The target is the CRISPR-associated endoribonuclease Cas2 from Desulfurococcaceae.

Target sequence: MIILIAYDIADNNTRLKLASYLQSKGLVRIQKSVFTGTILPATLKDVDRTLPGFVRNSDDVIHLIPLLEYSLKNMKHYGNPLSQIKLERETLRVV

Starting antibody Fv, with VH and VL each numbered sequentially from its first residue: VH: EVKLEESGGGLVQPGGSMKLSCAASGFTFSDDSFNWVRQSPEKGLEWVAEINNKYYGSAIYYAESVKERFTILRDDSKSSVYLQMNSLRAEDTGIYYCSREPDPTPENQYSAMDVWGAGTTVTVSS VL: DIQMTQSPTSLSASVGETVTITCRTSENIFFRLTWYQQKQGKSPQVLVYNAYKLADGVPSRFSGSGSGTQYSLKINSLQPEDFGTYYCQHLGEYSLTFGGGTKLEIK

Computed backbone of the complex, before any changes:
Amino acid sequence: MIILIAYDIADNNTRLKLASYLQSKGLVRIQKSVFTGTILPATLKDVDRTLPGFVRNSDDVIHLIPLLEYSLKNMKHYGNPLSQIKLERETLRVV
Amino acid sequence: EVKLEESGGGLVQPGGSMKLSCAASGFTFSDDSFNWVRQSPEKGLEWVAEINNKYYGSAIYYAESVKERFTILRDDSKSSVYLQMNSLRAEDTGIYYCSREPDPTPENQYSAMDVWGAGTTVTVSS
Amino acid sequence: DIQMTQSPTSLSASVGETVTITCRTSENIFFRLTWYQQKQGKSPQVLVYNAYKLADGVPSRFSGSGSGTQYSLKINSLQPEDFGTYYCQHLGEYSLTFGGGTKLEIK
Repeated sequence: MIILIAYDIADNNTRLKLASYLQSKGLVRIQKSVFTGTILPATLKDVDRTLPGFVRNSDDVIHLIPLLEYSLKNMKHYGNPLSQIKLERETLRVV
Repeated sequence: EVKLEESGGGLVQPGGSMKLSCAASGFTFSDDSFNWVRQSPEKGLEWVAEINNKYYGSAIYYAESVKERFTILRDDSKSSVYLQMNSLRAEDTGIYYCSREPDPTPENQYSAMDVWGAGTTVTVSS
Repeated sequence: DIQMTQSPTSLSASVGETVTITCRTSENIFFRLTWYQQKQGKSPQVLVYNAYKLADGVPSRFSGSGSGTQYSLKINSLQPEDFGTYYCQHLGEYSLTFGGGTKLEIK
């Protein structure tokens, strides 16, 4: 399963912990507050159980977007992302 | 009214088989995941099995203690969850609950087993 | 698998007292911890989601806290209806582990 997560989290400590959590689940950071990657169904459920605990302030928001393979294969970037990625045979590769 | 109702419990001999049912009403059954949880005086609450909706790939997971002996099933057309229990042991004795884990929606921004049935008792005894 | 250590196993307290129940985990669970109350002869009911979020209809004298590997449920000013058994639960990827329970009895 492919997902993209984008967030605005006001508290610096909470935001750092969220990034650490998402990396621990094998998601790749492509922008400061944007992660994407291929995950197993159990990992998707773990993410859905975890993210609500990071929404603490009235301005905090997280979007989780399931992606089709087409979307990730045809993703473009302009400028210098934190990581460049390619999807090859359902395996996400950091280039 | 959101409700879960377990049935099918009773007395069974060691090595025997039993099938539990959980009938759901008052919500969109297909949107949710379900669990079986059992309870005994010795162990308290013990998770048994999980069956997920299509959003989570319809994935099924078992506690190690019941793996390869128990099978969890769902039938969305009947709004029902089942637990087929084979090769039963004395330590499987307890009250078996069906529980709902809601779909992550704006109304349910956090996950828990939020609705439980009243339970059905399984006794594995000679 | 994540080990869950709930303490104390039993607790005697008087109406009006404040009590704290603790749940420790073998690794960081990132707030994936739920507190349940079970009254005698009833099924469990949710008190707290995601370690600190109070469920609808639960009195504000209940509060959850903690992070990482240690979480607590606090009950301020105990009422007669608060006696029963309390469980913590970790919601993990491949297993949904409960703590051993805490029986809260009237002194």

Every structure and every effect described here was computed by a structure prediction model and its interface score, and none has been confirmed by experiment.

The first mutant carried VH Asp103Phe. Asp103 sat in CDR-H3 and made no steady contact with the target in the parent, which at this point was the starting design. In the Asp103Phe variant, predicted recognition of the target was better, so Phe103 was carried forward. The new ring made no steady target contact either. Elsewhere, VH Asn52 now also packed against target Lys45, while VH Tyr61 lost its contact with target Ala42. These contacts do not explain the gain; an indirect effect of swapping a charge for a bulky aromatic ring within the loop is possible, but unproven.

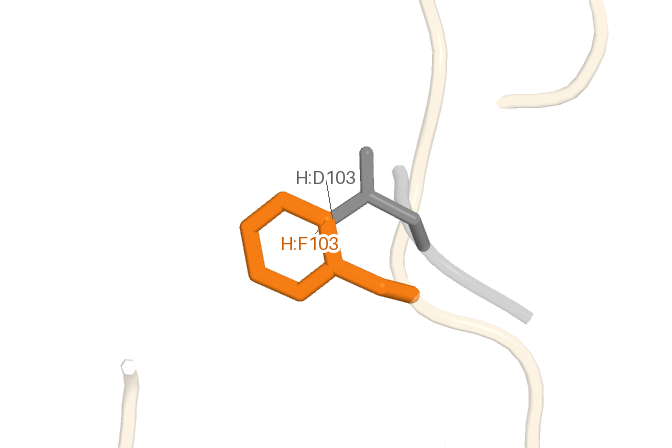
VH Asp103Phe in close-up, with the old side chain in gray and the new one in orange; no target residue, which would be blue, is close enough to be drawn. These views use one predicted model apiece and draw its polar contacts as dashes; a bond that most other predictions lack is treated as absent in the text.

Next came VH Tyr56Arg, in CDR-H2. In the parent, Tyr56 packed against target Leu44, Lys45 and Asp48, and also hydrogen-bonded to Asp48. Applied to this binder, Tyr56Arg was predicted to be strongly detrimental to binding the target, and the parent was kept. The model gave no trustworthy placement for the mutant, so its new contacts cannot be read. A likely reason is the loss of the aromatic ring, which had covered Leu44 and its neighbors.

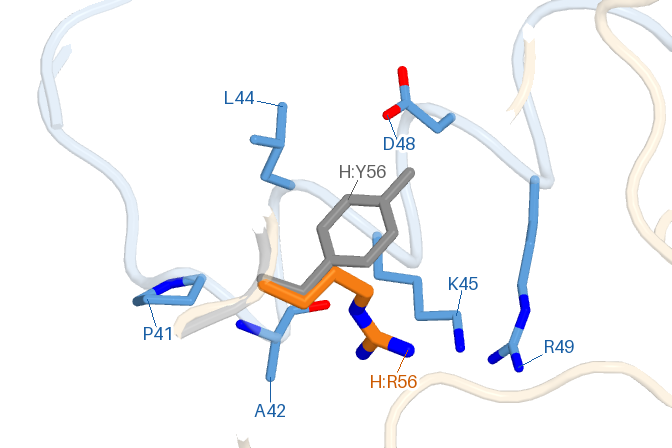
VH Tyr56Arg, laid onto the earlier design's pose, near target Leu44, Lys45 and Asp48.

The third mutant combined VH Pro104Tyr/Ser111Gln with VL Glu93Tyr. In CDR-H3, Pro104 packed against target Asp48 and Ser111 only grazed target Arg49. In CDR-L3, Glu93 did much more: it formed a salt bridge with target Lys25, hydrogen-bonded to Thr43 and packed against Ala42 and Asp46. Engineered into the parent, the trio was predicted to loosen binding to the target greatly, and it was dropped. Tyr104 now packed on target Pro52, Gln111 packed on Arg49, and Tyr93 kept a hydrogen bond to Thr43 but lost the salt bridge. VH Ser33 and Glu101 also lost their polar contacts with target Lys45. An uncharged Tyr cannot replace the attraction between Glu93 and Lys25, which probably contributed, though the three effects cannot be separated.

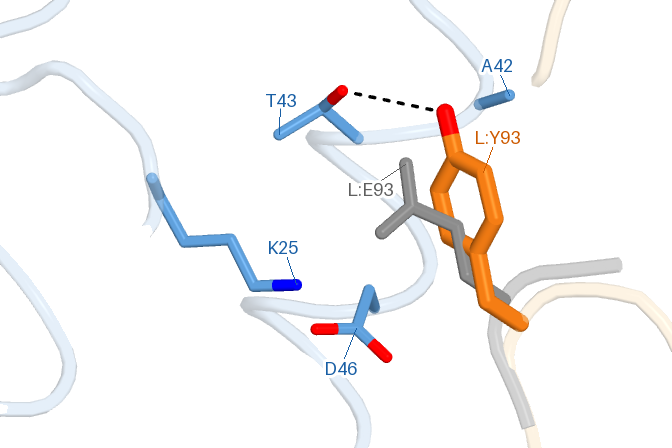
VL Glu93Tyr near target Lys25, Ala42, Thr43 and Asp46.

VL Phe30Tyr was then tried alone. Phe30, in CDR-L1, packed against target Tyr21 and Phe54. The substitution may render the binder, by prediction, about as potent as the parent at binding the target; it was not carried forward. Tyr30 still packed on Tyr21, though no longer on Phe54. Keeping an aromatic ring here probably preserved most of what Phe30 offered.

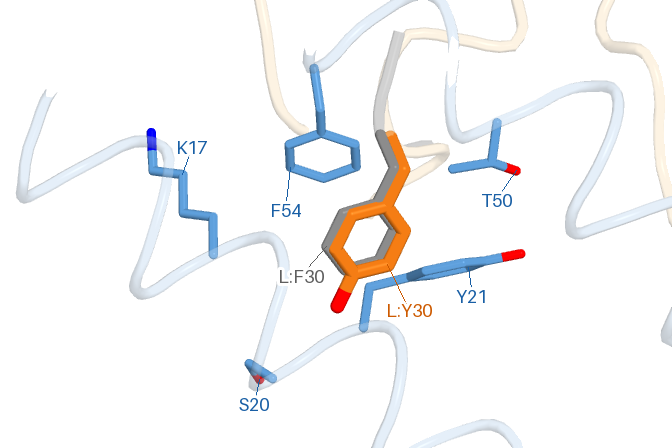
VL Phe30Tyr near target Tyr21, Thr50 and Phe54.

The fifth mutant joined VH Tyr56Arg/Tyr110Phe to VL Gly92Tyr. Tyr56 had the contacts already described; Tyr110, in CDR-H3, packed on target Pro52, and Gly92, in CDR-L3, gave a backbone hydrogen bond to target Arg49. The mutant's predicted binding to the target underperformed the parent by a wide margin, and the parent stayed. No reliable pose emerged. Since Tyr56Arg alone had brought a similarly large predicted loss, it may account for this one, leaving the other two substitutions unjudged.

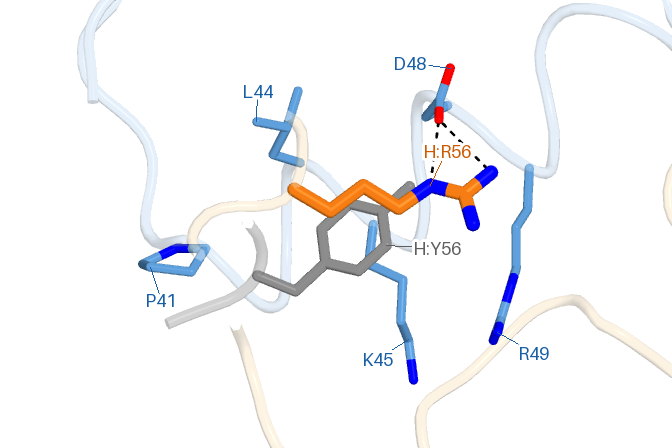
VH Tyr56Arg near target Leu44, Lys45, Asp48 and Arg49.

Another trio followed: VH Tyr55Lys with VL Phe31Tyr/Gly92Pro. Tyr55, in CDR-H2, lightly touched target Leu44; Phe31, in CDR-L1, packed on target Gly53 and Phe54; Gly92 again supplied its backbone hydrogen bond to Arg49. In this variant, predicted recognition of the target was poorer, and the parent was retained. Remarkably little changed at the altered positions: Lys55 made only light contact with Pro41 and Leu44, Tyr31 packed as Phe31 had, and the backbone bond at position 92 survived. Nearby, however, VL Glu93 lost its hydrogen bonds to target Thr43 and gained a backbone one to Asp46. That shift may have contributed, but no single substitution can be blamed.

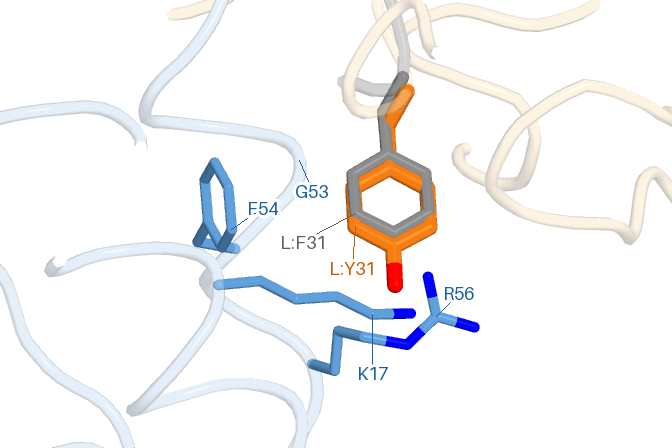
VL Phe31Tyr near target Gly53, Phe54 and Arg56.

The seventh mutant carried VH Glu50Lys with VL Tyr52Phe/Gly92Asn. Glu50, in CDR-H2, formed salt bridges with target Lys45 and Arg49. Tyr52, in CDR-L2, packed on Gly53 and Arg56 while its side chain hydrogen-bonded to the backbone of Val55. Gly92 played its usual backbone role. Applied to this binder, the combination was predicted to be severely detrimental to binding the target, and it was set aside. Again, the pose was too uncertain to interpret. Lys50 would place a positive charge where the target already has two, so repulsion is a plausible contributor; the two VL substitutions were not isolated.

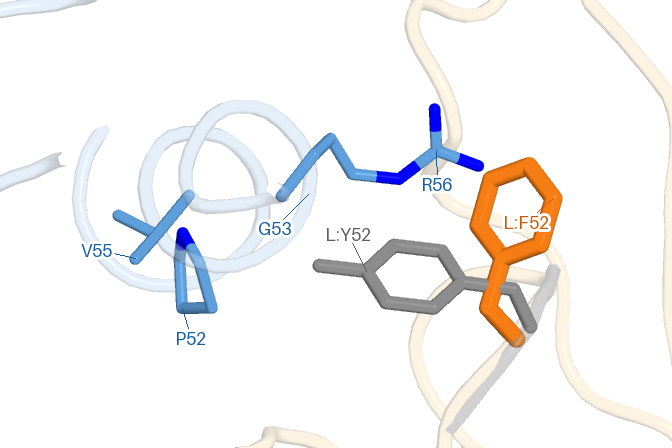
VL Tyr52Phe, laid onto the earlier design's pose, near target Gly53, Val55 and Arg56.

VL Phe30Arg returned to the position where Tyr had been tested, replacing the ring that packed on target Tyr21 and Phe54. Engineered into the parent, it was predicted to loosen binding to the target greatly, and it was not kept. Arg30 still packed on Tyr21, but VL Arg32 lost its hydrogen bond to target Thr50, and VL Glu93 lost one to the backbone of Thr43. A charged, non-aromatic chain probably suits this aromatic pocket less well than Phe or Tyr.

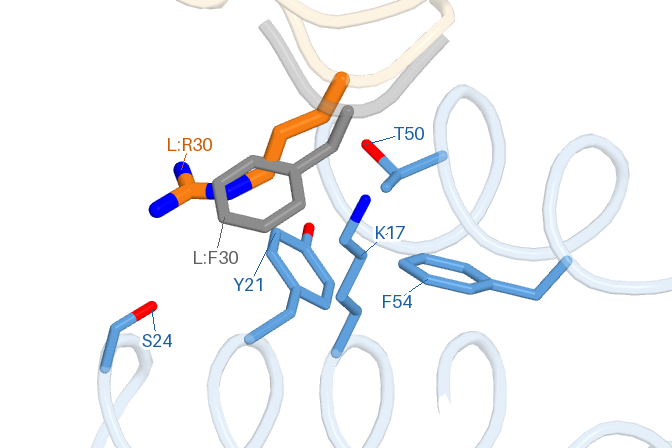
VL Phe30Arg near target Tyr21, Thr50 and Phe54.

VH Asn52Ser/Tyr56Gly/Ser111Gln came next. Asn52, in CDR-H2, hydrogen-bonded to and packed on target Lys45; Tyr56 held its contacts with Leu44, Lys45 and Asp48; Ser111 grazed Arg49. This mutant may render the binder far less potent than the parent at binding the target, according to the prediction, so the parent remained. No dependable pose was available. Glycine has no side chain with which to replace Tyr56's contacts, a probable part of the loss, although the other substitutions could also have mattered.

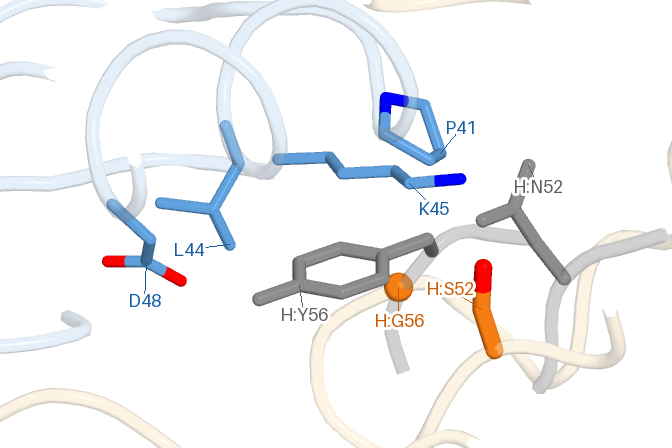
VH Asn52Ser and Tyr56Gly near target Leu44, Lys45 and Asp48.

The tenth mutant paired VH Tyr56Glu/Gly57Leu with VL Asn50Met. Beside the familiar Tyr56, Gly57 lightly touched target Pro41. In CDR-L2, the Asn50 side chain hydrogen-bonded to the backbone of target Arg49 and packed on Gly53. The mutant's predicted binding to the target fell far short of the parent's, and nothing was carried forward. Its contacts could not be resolved with confidence. Glu56 would lack the aromatic ring and add a negative charge near Asp48, a likely handicap, but one that was not tested separately.

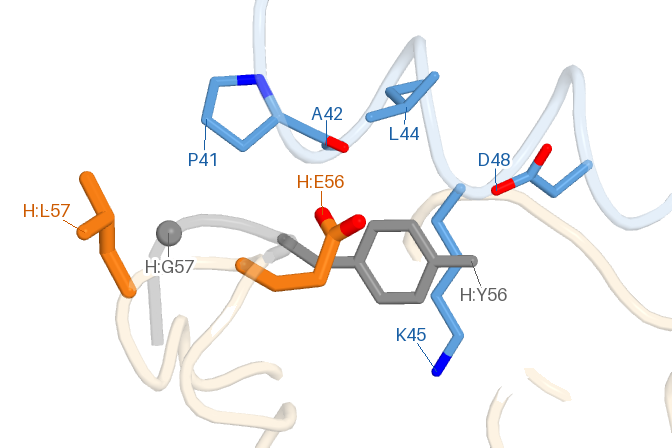
VH Tyr56Glu and Gly57Leu, laid onto the earlier design's pose, near target Pro41, Leu44, Lys45 and Asp48.

VH Phe34Tyr/Lys54Ala/Pro104Lys changed three heavy-chain loops. Phe34 in CDR-H1 and Lys54 in CDR-H2 had no steady target contact, while Pro104 packed on target Asp48. In this variant, predicted recognition of the target was better, and all three substitutions entered the new parent. Tyr34 and Ala54 still made no steady contact. The Lys104 side chain hydrogen-bonded to the backbone of Asp48 and packed on both Asp48 and Pro52. VH Tyr55 also gained packing on Pro66, and VL Lys53 on Pro52. A long, positively charged chain beside acidic Asp48 plausibly helped, but the trio's gain cannot be assigned to Lys104 alone.

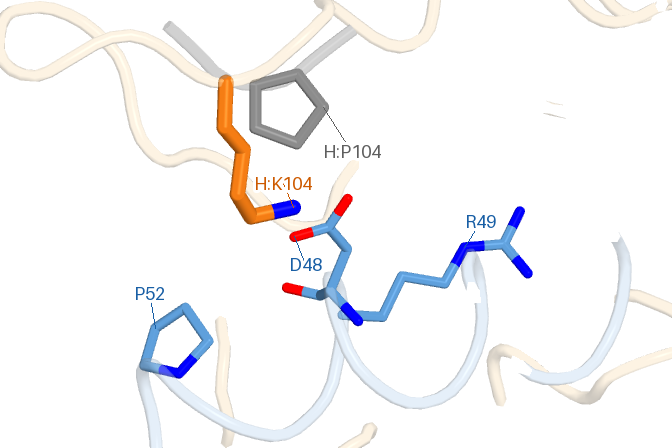
VH Pro104Lys near target Asp48, Arg49 and Pro52.

From that parent, the next mutant combined VH Tyr56Thr with VL Arg32Tyr/Leu91Val. Arg32, in CDR-L1, formed a salt bridge with target Asp46, hydrogen-bonded to Thr50 and packed on Arg49, yet it also lay close to the like-charged Lys25. Leu91, in CDR-L3, packed on Arg49. Applied to this binder, the combination was predicted to be highly detrimental to binding the target, and the parent held. The pose was not reliable. Thr56 is smaller and not aromatic, so losing the ring again offers a consistent explanation, without clearing the two VL substitutions.

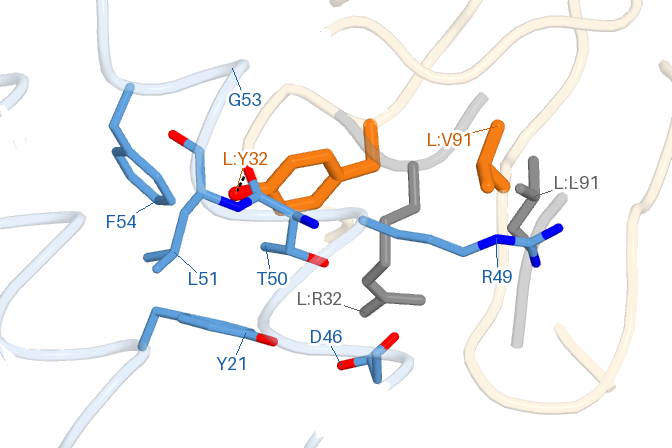
VL Arg32Tyr and Leu91Val near target Asp46, Arg49 and Thr50.

VL Arg32Thr then tested position 32 alone, putting Arg32's mixed set of contacts at stake. Engineered into the parent, it was predicted to preserve binding to the target at about the same level, and it was not adopted. Thr32 kept only packing on Thr50, while VL Phe30 regained contact with Phe54. Losing the attraction to Asp46 may have been offset by removing the repulsion from Lys25.

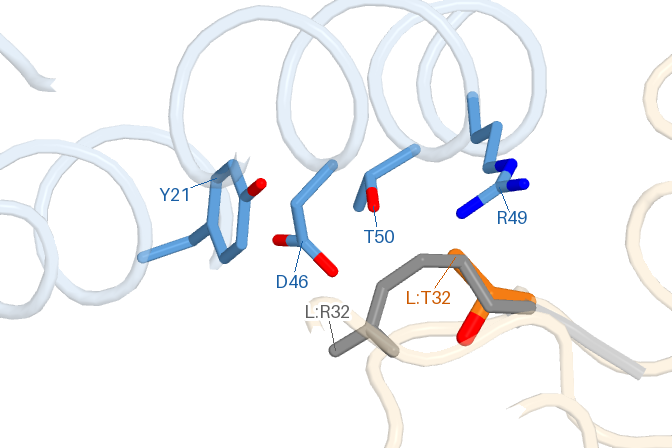
VL Arg32Thr near target Asp46, Arg49 and Thr50.

VL Glu93His isolated the other charged light-chain position, where Glu93 bridged to target Lys25, hydrogen-bonded to Thr43 and packed on Ala42, Thr43 and Asp46. The substitution may render the binder much less potent than the parent at binding the target, the model predicted, and Glu93 stayed. His93 packed on Ala42 and hydrogen-bonded to Asp46, but the Lys25 salt bridge was gone. VL Arg32 also lost its salt bridge with Asp46, and Gly92 its backbone bond to Arg49. The missing negative charge opposite Lys25 is the simplest likely cause.

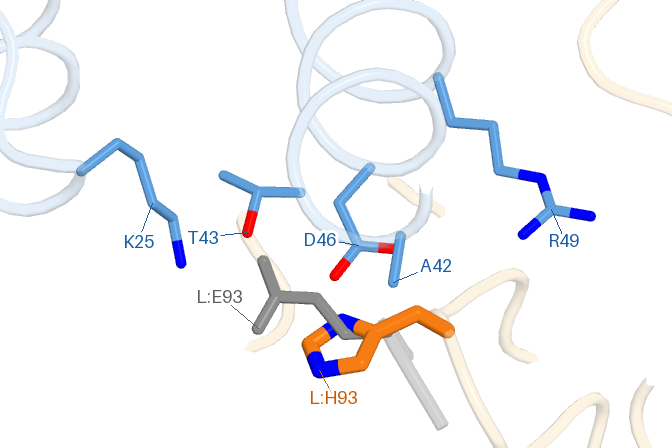
VL Glu93His near target Lys25, Ala42, Thr43 and Asp46.

VL Arg32Asn revisited position 32, where Arg32 still combined the Asp46 salt bridge and Thr50 hydrogen bond with an awkward closeness to Lys25. The mutant's predicted binding to the target outperformed the parent's, and Asn32 was carried forward. Asn32 kept both the hydrogen bond to Thr50 and packing against it. Around it, VH Tyr61 packed on Ala42, VL Phe30 packed on Phe54, and VL Leu91 gained a backbone hydrogen bond to Arg49. A small, neutral, polar chain probably retained the useful bond without placing a positive charge near Lys25; Thr32 had shown no such hydrogen bond.

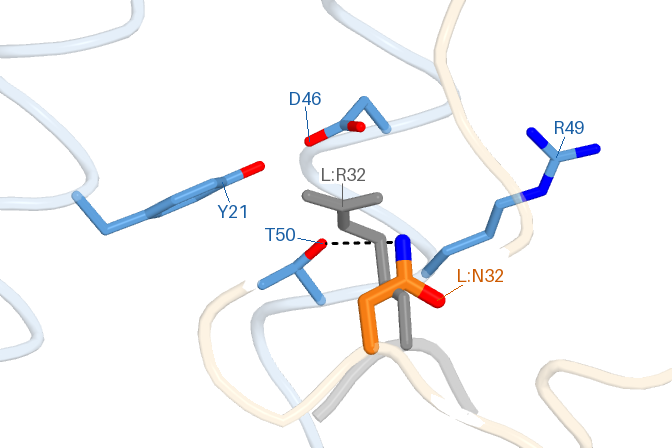
VL Arg32Asn near target Asp46, Arg49 and Thr50.

The last mutant carried VH Ser111Asp. In the parent, the Ser111 side chain hydrogen-bonded to the backbone of target Arg49 and packed on that residue. In the Ser111Asp variant, predicted recognition of the target was poorer, and Ser111 was retained. Asp111 made no steady target contact, despite carrying a charge opposite to that of Arg49, and VH Lys104 lost its packing on Pro52. The loss of Ser111's hydrogen bond probably contributed.

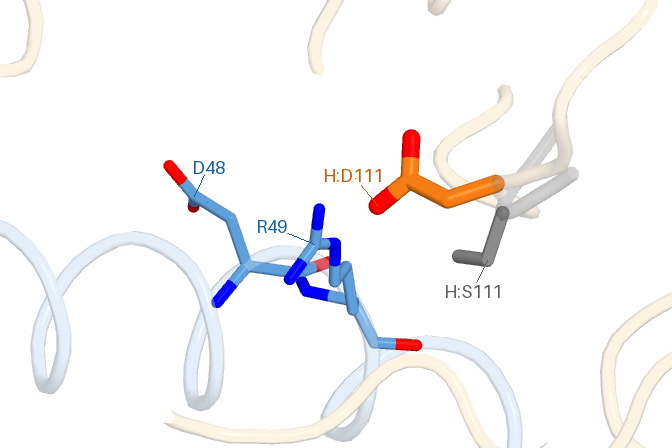
VH Ser111Asp near target Asp48 and Arg49.

The best design overall was therefore the VL Arg32Asn mutant, which also carried VH Phe34Tyr, Lys54Ala, Asp103Phe and Pro104Lys. Its binding was predicted to be far better than the starting design's.

Final antibody Fv (VH and VL): VH: EVKLEESGGGLVQPGGSMKLSCAASGFTFSDDSYNWVRQSPEKGLEWVAEINNAYYGSAIYYAESVKERFTILRDDSKSSVYLQMNSLRAEDTGIYYCSREPFKTPENQYSAMDVWGAGTTVTVSS VL: DIQMTQSPTSLSASVGETVTITCRTSENIFFNLTWYQQKQGKSPQVLVYNAYKLADGVPSRFSGSGSGTQYSLKINSLQPEDFGTYYCQHLGEYSLTFGGGTKLEIK

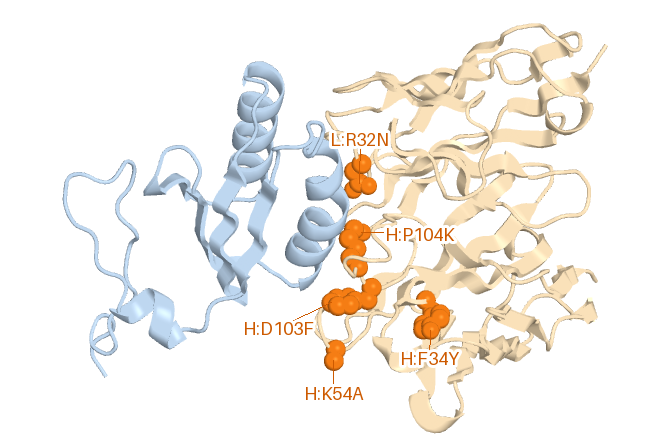
The whole final complex, with the target in pale blue, the binder in pale orange and the side chains that differ from the start shown as orange spheres.

Taken together, the predictions favor a binder that matches this target's charges and covers its exposed nonpolar surfaces. VH Glu50 and Glu101 face the basic pair Lys45 and Arg49, so negative side chains look suitable there; Lys at position 50 appeared only within a losing combination. VL Glu93 meets Lys25, and neither His alone nor Tyr in a combination was a good substitute.

VH Tyr56 looks like the position to protect most carefully. Arg alone was predicted to be very harmful, and mutants containing Gly, Glu or Thr there also fared badly, though each had other substitutions. VL position 30 favors an aromatic ring against Tyr21 and Phe54: Tyr was tolerated, Arg was not. At VL position 32, a small polar residue that reaches Thr50 seems best, with Asn favored over Arg or Thr.

VH Ser111 is worth keeping for its bond to the Arg49 backbone; Asp was predicted to be worse, while Gln appeared only in losing combinations. Lys at VH position 104 is promising beside Asp48, but its share of the gain is unproven, and the benefit of Phe103 remains unexplained by contacts. VL Gly92, Tyr52 and Asn50 supply hydrogen bonds to the target's backbone, so caution is sensible there too, although their replacements were never tested alone. Above all, the predictions advise against adding positive charge near Lys25, Lys45 or Arg49, and against giving up the aromatic contacts at VH 56 and VL 30.